# A nanobody on the β-sheet of a Gemmatimonas SRPBCC protein

A glutamate lies beside an arginine on the β-sheet of this target, an SRPBCC family protein from Gemmatimonas sp. Around the pair, the strands present a mixture of charged side chains, threonines, alanines and a methionine. The binder is a nanobody of 124 residues. Every structure here, and the effect of every mutation, is computed rather than measured.

Target sequence: MPWVTAATATTSASADAVWACYRDPATWAAWDDDVQGASIDGPFATGVTGSLRPAAGPPLRFLMERCDPGHGFDTLTLVPHRRLPLVRIRFRHELTPLAGGGCEIMHRVEMAGPLAALFARLMGPGFQRGLPHTVRRLAEYAAARTAPDHAR

Starting nanobody: QVQLVESGGGLVQPGGSLRLSCAASGFSIDNYNMGWFRQDPGKEREFVAALDVIGGTAAYADSVKGRFTISRDNAKNTLYLQMNNPKPEDTAVYYCARGAPDTPLTSPSNVLYWGQGTQVTVSS

Here is the predicted structure of the unmutated complex.
């Protein structure tokens, strides 16, 4: 059984506006307190790899496991590396358009593998506290960027 | 667009079996709490069964425990309700439901999206 936590928030921003934030790693540090920086080794697409500098801990490599433009994307990090995947950490992101405008944002973290239980004890509380905060920050950030035609 | 489309309803004999399906589109069902509700004419929708995403557990109304089983197939993005040994009081319109991942889906007030419903009739 993988360890899982998830959170949602709603925003007046469209799904496309939130997607613009996802596909631009330069924005990630502005709405995710656990990220100092990120880069993608090519287009924002399934199969492309990237790097993330977390607020705490060493740099992480990730694989874009799924990318469905405008709808969501998932990343996979293998700890300590892909040839010895003792923990598989998957970050899932999904956008659902709302009937009256705006969208629902869902973030999910799951951990699996031989050492997943240990990592869940160490990192799990941080994810449980952080995910609700991150989805709310992203909801606000995206809404502010879609304010009237005079963008920043 | 979120869509939930129920199928598999119909007439069933008491003691038989029927399987309801709910095909979901616009989201991945493994990311949300999913469930089944039912409604008699003139009454409120009542909880039948739910799957929680956190913990991976199922909950059932007392009236269906041991007879109904909720399950899902993530590859087909489809939720199921296996109805074994149905009784005439199980006759209702059955609705697929989606809620938030962090809120139990045992009350209609926690449902964010409803399907259109499928009629199940258990002959007396």

Numbering runs sequentially along each chain and follows no antibody scheme. In the starting model, the nanobody's CDR1 loop meets target residues Arg92, Glu94, Met106 and Arg108, while CDR3 reaches Ala6, Thr8 and Glu104. All mutations are in the nanobody. Each design is made from, and compared with, the best one so far, called the reference.

## CDR1 and the strand bearing Glu94

Predicted binding after Asp30→Tyr + Tyr32→Thr is far weaker. In the reference, Asp30 forms a salt bridge with the target's Arg92 and a backbone hydrogen bond with its Arg108, while Tyr32 rests on its Met106. The new design has no reliable docked structure. Losing both a charge partner and a broad aromatic surface could explain this, though the two effects cannot be separated.

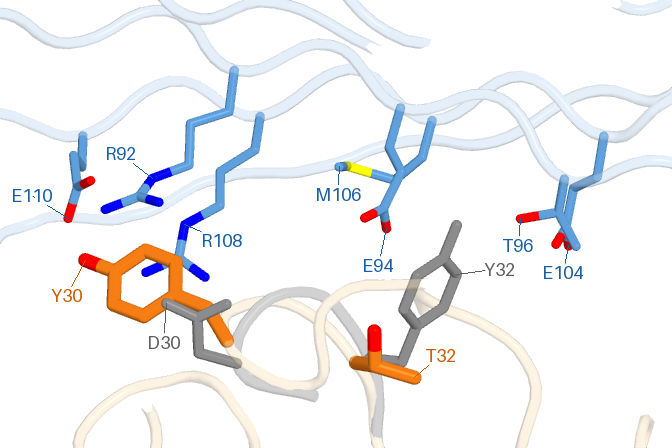
Asp30→Tyr + Tyr32→Thr is overlaid on the reference pose near target Arg92, Met106 and Arg108, with old side chains gray, new ones orange and target residues blue. Each close-up shows one of several predicted models, with close polar atoms joined by dashes; the text follows the consensus of the predictions, so the two can differ.

Given Gly26→Met + Ser28→Glu, modelled binding stays about level. Gly26 only grazes the target's Thr96, whereas Met26 packs against its His71. Glu28 keeps the backbone hydrogen bond to target Glu94 but loses serine's additional one and brings two negative charges together. Tyr32 and Arg98 also gain contacts, with target Glu94 and Thr96 respectively. Added contact may offset the repulsion, and the starting design remains the reference.

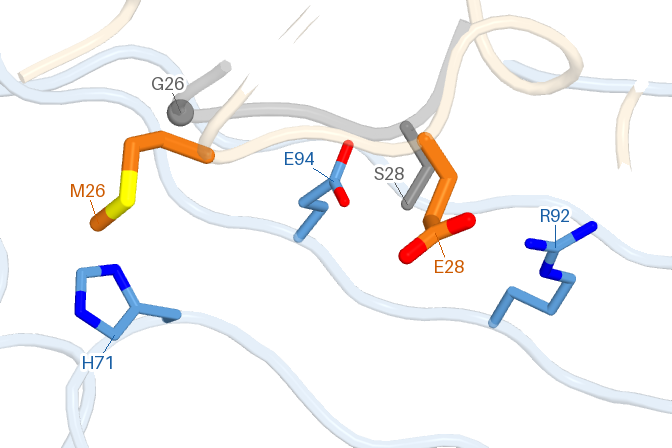
Gly26→Met + Ser28→Glu is shown with target His71, Arg92 and Glu94.

## The edge of the site at Glu104

The predicted effect of Leu112→Arg on affinity is beneficial. This CDR3 leucine hardly meets the target's Glu104, but arginine reaches it and forms a salt bridge, joining the one from nanobody Arg98. Elsewhere, Tyr32 gains packing on target Glu94, and Arg98 a hydrogen bond to target Thr96. A long cationic side chain suits an exposed carboxylate, and as the only mutation it earns the credit. This design becomes the reference.

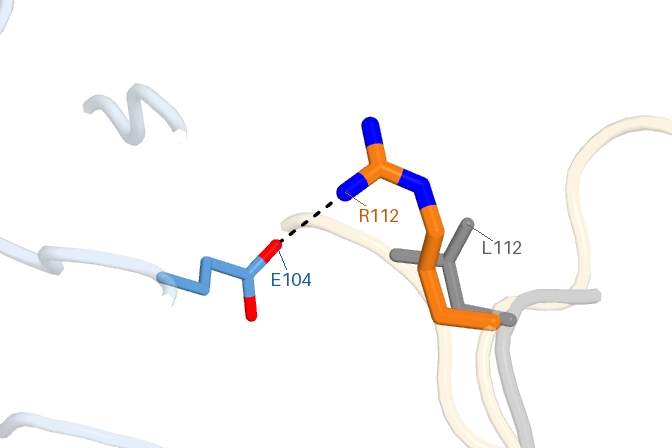
Leu112→Arg is shown beside target Glu104.

## CDR loops across the face of the sheet

Asn31→Gln + Pro101→Lys is expected to weaken binding greatly. In the reference, Asn31 of CDR1 hydrogen-bonds to the target's Arg92 and Arg108 and packs on its Met106. Pro101 of CDR3 lies on the target strand from Ala6 to Thr8. The model cannot place the mutant with confidence. Glutamine may carry the amide too far, and flexible, charged lysine is an unlikely substitute for a compact ring against alanines.

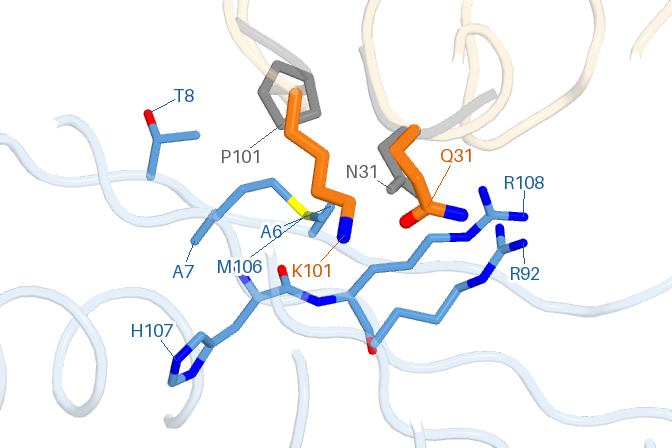
Asn31→Gln + Pro101→Lys is overlaid on the reference pose near target Ala6 to Thr8, Arg92, Met106 and Arg108.

With Asp102→Val + Tyr113→Phe, computed binding goes down sharply. Both positions are in CDR3, where Asp102 skims the target's Ala6 to Thr8 and Tyr113 packs on its Thr96. No dependable complex emerges. Phenylalanine preserves the ring and the aspartate makes little contact, so the reference contacts do not explain so large a loss.

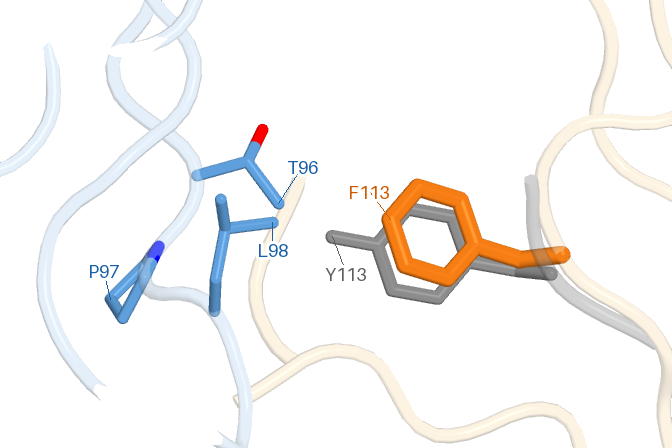
Tyr113→Phe is shown with target Thr96, Pro97 and Leu98.

Set against the reference, Ser28→Asn + Val53→Gln is at a large predicted disadvantage. Ser28 now binds the target's Glu94 through its backbone, which asparagine could also do, and Val53 of CDR2 only brushes target Val4. The mutant's placement is uncertain. A change in loop shape is possible, but these contacts offer no clear cause.

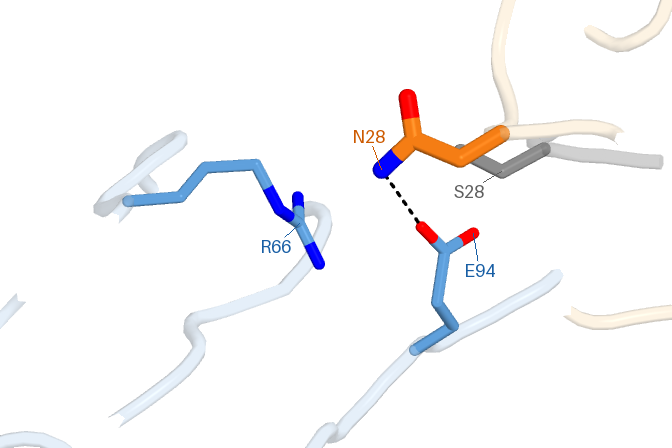
Ser28→Asn is shown with target Arg66 and Glu94.

Modelled binding after Asn31→Met + Tyr32→Val is much weaker, and no trustworthy pose is found. Methionine cannot replace the hydrogen bonds from Asn31 to the target's Arg92 and Arg108. Valine lacks the reach of Tyr32, which hydrogen-bonds to target Glu94 and covers both that residue and Met106. This partly charged patch probably needs more than hydrophobic side chains.

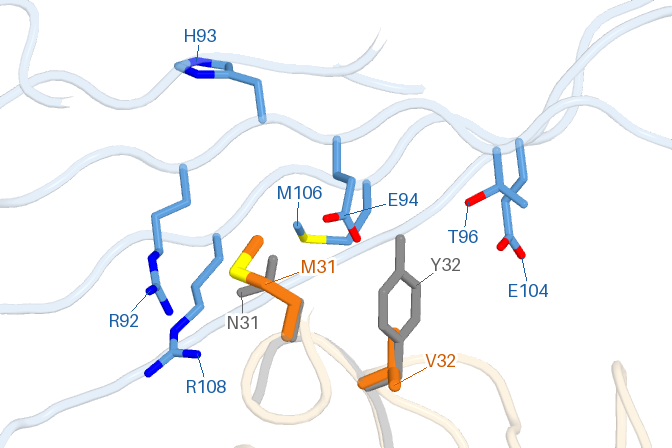
Asn31→Met + Tyr32→Val is overlaid on the reference pose near target Arg92, Glu94, Met106 and Arg108.

Given Arg98→His + Asp102→Met, predicted binding drops steeply, again without a credible pose. Arg98 of CDR3 supplies a salt bridge to the target's Glu104 and a hydrogen bond to its Thr96. Histidine is shorter and mostly neutral, so it is unlikely to do both. Losing the lightly contacting Asp102 may also contribute.

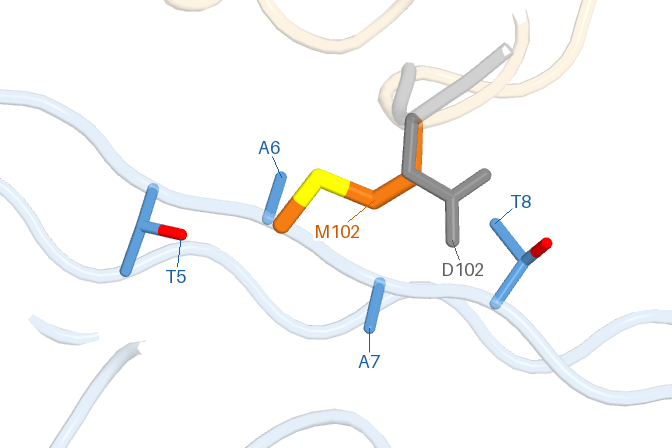
Asp102→Met is overlaid on the reference pose beside target Thr5 to Thr8.

## The rim near the target's first strand

The expected effect of Gly55→Glu + Ala100→Arg on affinity is favorable. In CDR2, Gly55 grazes the target's Met1, while Glu55 has no persistent contact. In CDR3, Arg100 touches target Thr8 as lightly as alanine does and also approaches Glu104. Meanwhile, target Arg108 loses a salt bridge with Asp30 and a hydrogen bond with Asn31. Extra positive charge near Glu104 may help, but the contacts do not account well for the gain. Both mutations enter the reference.

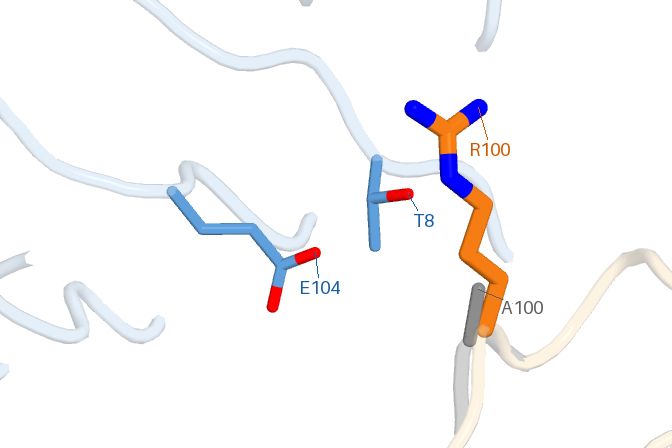
Ala100→Arg is shown with target Thr8 and Glu104.

Tyr32→Phe + Asp102→Glu leaves computed binding about as it is. Phe32 still packs on the target's Met106 but gives up tyrosine's hydrogen bond and packing with Glu94. Glu102 reaches further than aspartate, packing on target Ala7 and Thr8 and hydrogen-bonding to Thr8, including its backbone. A loss in one loop may balance a gain in the other. Neither mutation is kept.

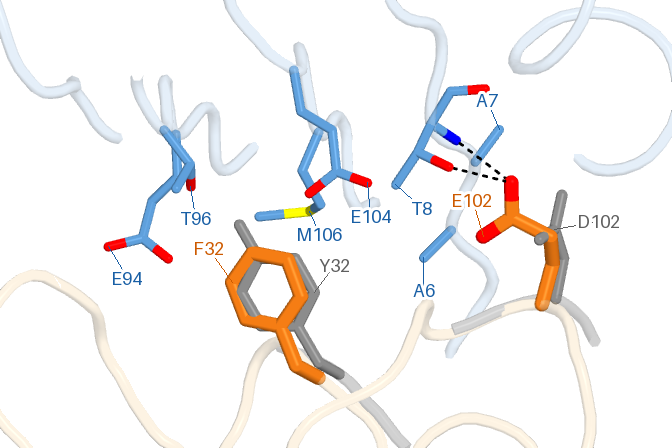
Tyr32→Phe + Asp102→Glu is shown with target Ala6 to Thr8, Glu94 and Met106.

With Phe27→Val + Asp102→Tyr, predicted binding falls a long way, and the docking becomes unreliable. Phe27 barely meets the target's Glu94, although a phenylalanine here often supports the fold of CDR1. Tyrosine puts a bulky, neutral ring where Asp102 skims target Ala6 to Thr8. Either change might disturb a loop without removing a major contact.

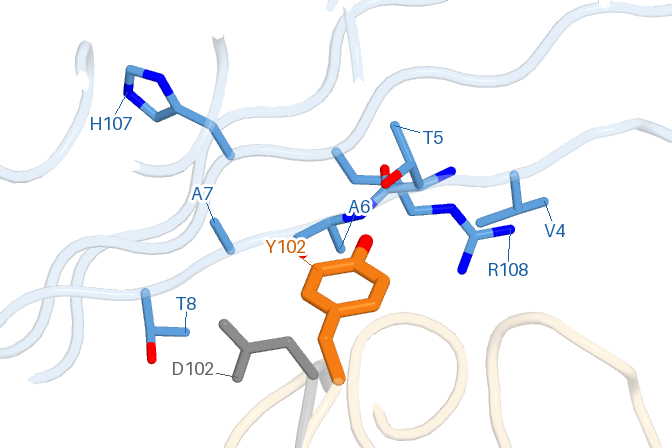
Asp102→Tyr is overlaid on the reference pose near target Val4 to Thr8 and Arg108.

## Charged partners around Arg92 and Glu94

Between Asp30→Ser + Arg98→Phe and the reference, the predicted advantage lies heavily with the reference. The mutations remove the charges that pair Asp30 with the target's Arg92 and Arg98 with its Glu104. Phenylalanine also cannot reproduce arginine's hydrogen bond to target Thr96. The mutant has no convincing pose, consistent with these salt bridges anchoring the two loops.

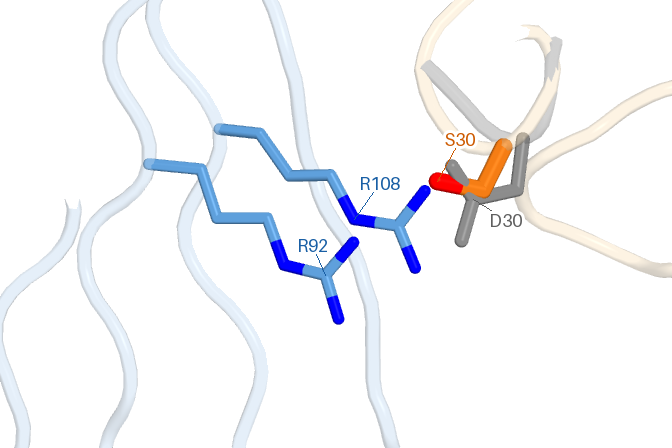
Asp30→Ser is overlaid on the reference pose beside target Arg92 and Arg108.

Predicted binding after Ser28→His + Ser107→Asp is stronger. His28 retains the backbone hydrogen bond to the target's Glu94, adds another hydrogen bond to it, and packs on target Arg66. A largely neutral ring that can donate a hydrogen bond suits a place between opposite charges. Nanobody position 107, in CDR3, has no lasting target contact before or after. Histidine is thus the likelier source of the gain, although both mutations pass into the reference together.

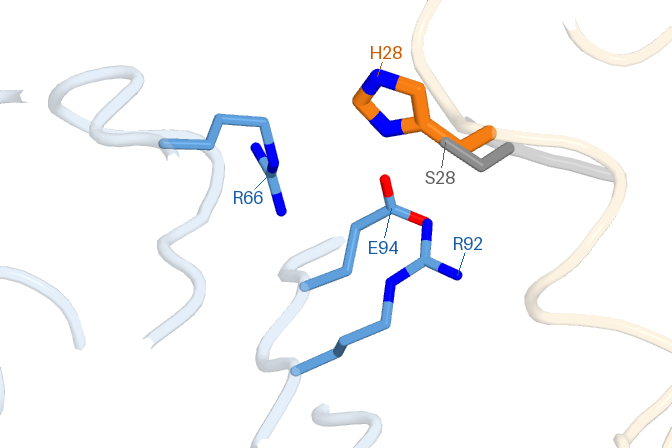
Ser28→His is shown with target Arg66, Arg92 and Glu94.

Given His28→Arg, modelled binding holds roughly steady. Arginine keeps only the backbone hydrogen bond to the target's Glu94, packs on its Arg92 and forms a salt bridge with its Asp74. It also brings positive charge close to target Arg66 and Arg92, while nanobody Ile54 loses its packing on target Val4. The gains and costs appear to cancel, and His28 stays.

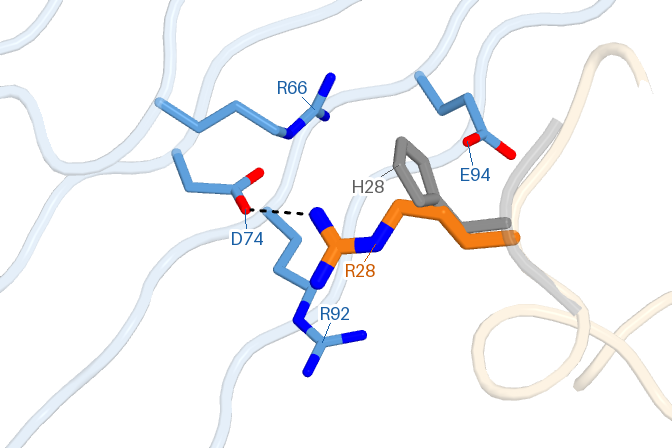
His28→Arg is shown with target Arg66, Asp74, Arg92 and Glu94.

## CDR2 and the target's amino terminus

The computed effect of Ile54→Glu + Tyr113→Leu on affinity is strongly detrimental. Ile54 packs on the target's Val4 and Thr5. Glutamate retains Thr5 and makes hydrogen bonds to it and to the Ala6 backbone, but gives up Val4. Leu113 loses tyrosine's hold on target Thr96. The new hydrogen bonds apparently cannot make up for packing lost on both sides of the site.

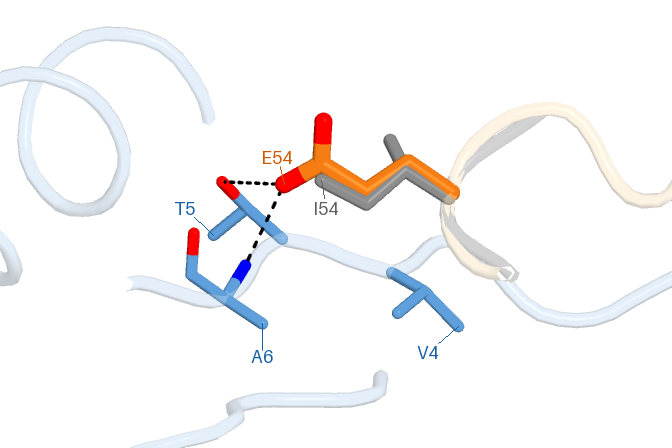
Ile54→Glu is shown with target Val4, Thr5 and Ala6.

Val53→Ala + Asp102→Ser is predicted to weaken binding markedly. Val53 lightly touches the target's Val4 and Arg108, whereas Ala53 makes a backbone hydrogen bond to Arg108. Ser102 grazes only Ala6 of the target stretch that aspartate skims. Such small contact changes hardly explain the outcome. Every design that removes the acid at position 102 fares much worse, which hints at a role for its charge, but each also carries a second mutation.

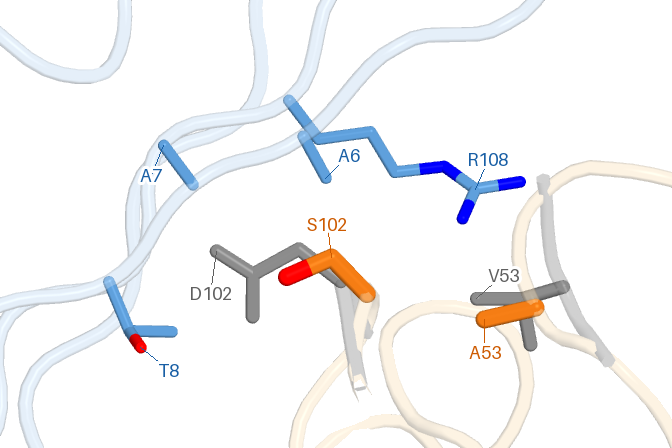
Val53→Ala + Asp102→Ser is shown with target Ala6 to Thr8 and Arg108.

With Glu55→Met, expected binding stays put. Glu55 at most brushes the target's Met1, and methionine finds no steady partner. This position seems indifferent to charge, which suggests, without proving, that Arg100 matters more in the earlier paired gain. The reference keeps Glu55.

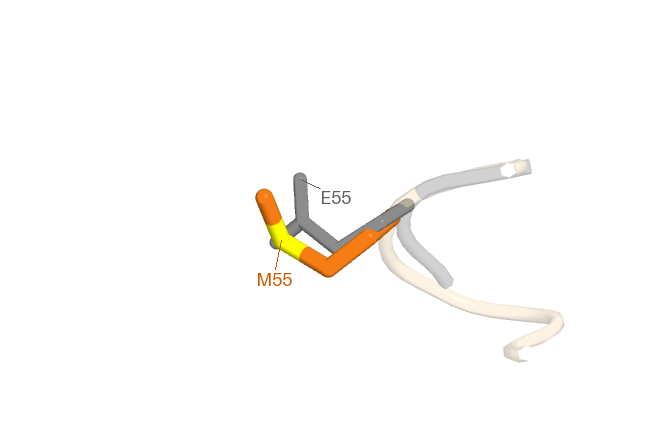
Glu55→Met is shown with no target residue near enough to be drawn.

## The assembled interface

The best design carries Ser28→His + Gly55→Glu + Ala100→Arg + Ser107→Asp + Leu112→Arg. It is predicted to bind far better than the starting nanobody, and its interface is modelled with confidence.

Final nanobody: QVQLVESGGGLVQPGGSLRLSCAASGFHIDNYNMGWFRQDPGKEREFVAALDVIEGTAAYADSVKGRFTISRDNAKNTLYLQMNNPKPEDTAVYYCARGRPDTPLTDPSNVRYWGQGTQVTVSS

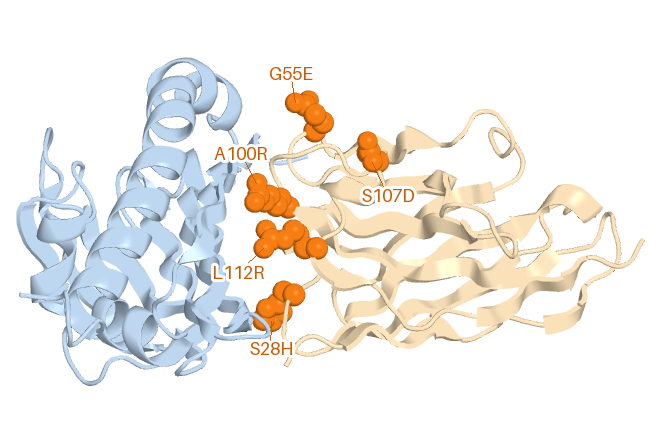
The final complex is shown with the target pale blue, the nanobody pale orange and the side chains that differ from the start as orange spheres.

The predictions favor a CDR1 matched to the target's mixed charges. Nanobody His28 meets target Arg66 and Glu94, with arginine an equal alternative, and acidic Asp30 pairs with target Arg92. The short amide of Asn31 hydrogen-bonds to target Arg92 and Glu94, and both Asn31 and aromatic Tyr32 cover target Met106.

In CDR3, they favor long cationic side chains at 98 and 112, both directed at the target's Glu104, with Arg100 nearby. Packing completes the interface, with nanobody Tyr113 on target Thr96, compact Pro101 on Ala6 and Thr8, and hydrophobic Ile54 on Val4 and Thr5.

The changes to avoid, as far as paired mutations can show, are removing the charges at nanobody positions 30 and 98, lengthening Asn31, losing the ring at 32, and trading away the packing at 54, 101 or 113. The predictions also favor keeping Phe27, Val53 and an acid at 102, even though these residues make little direct contact in the reference designs.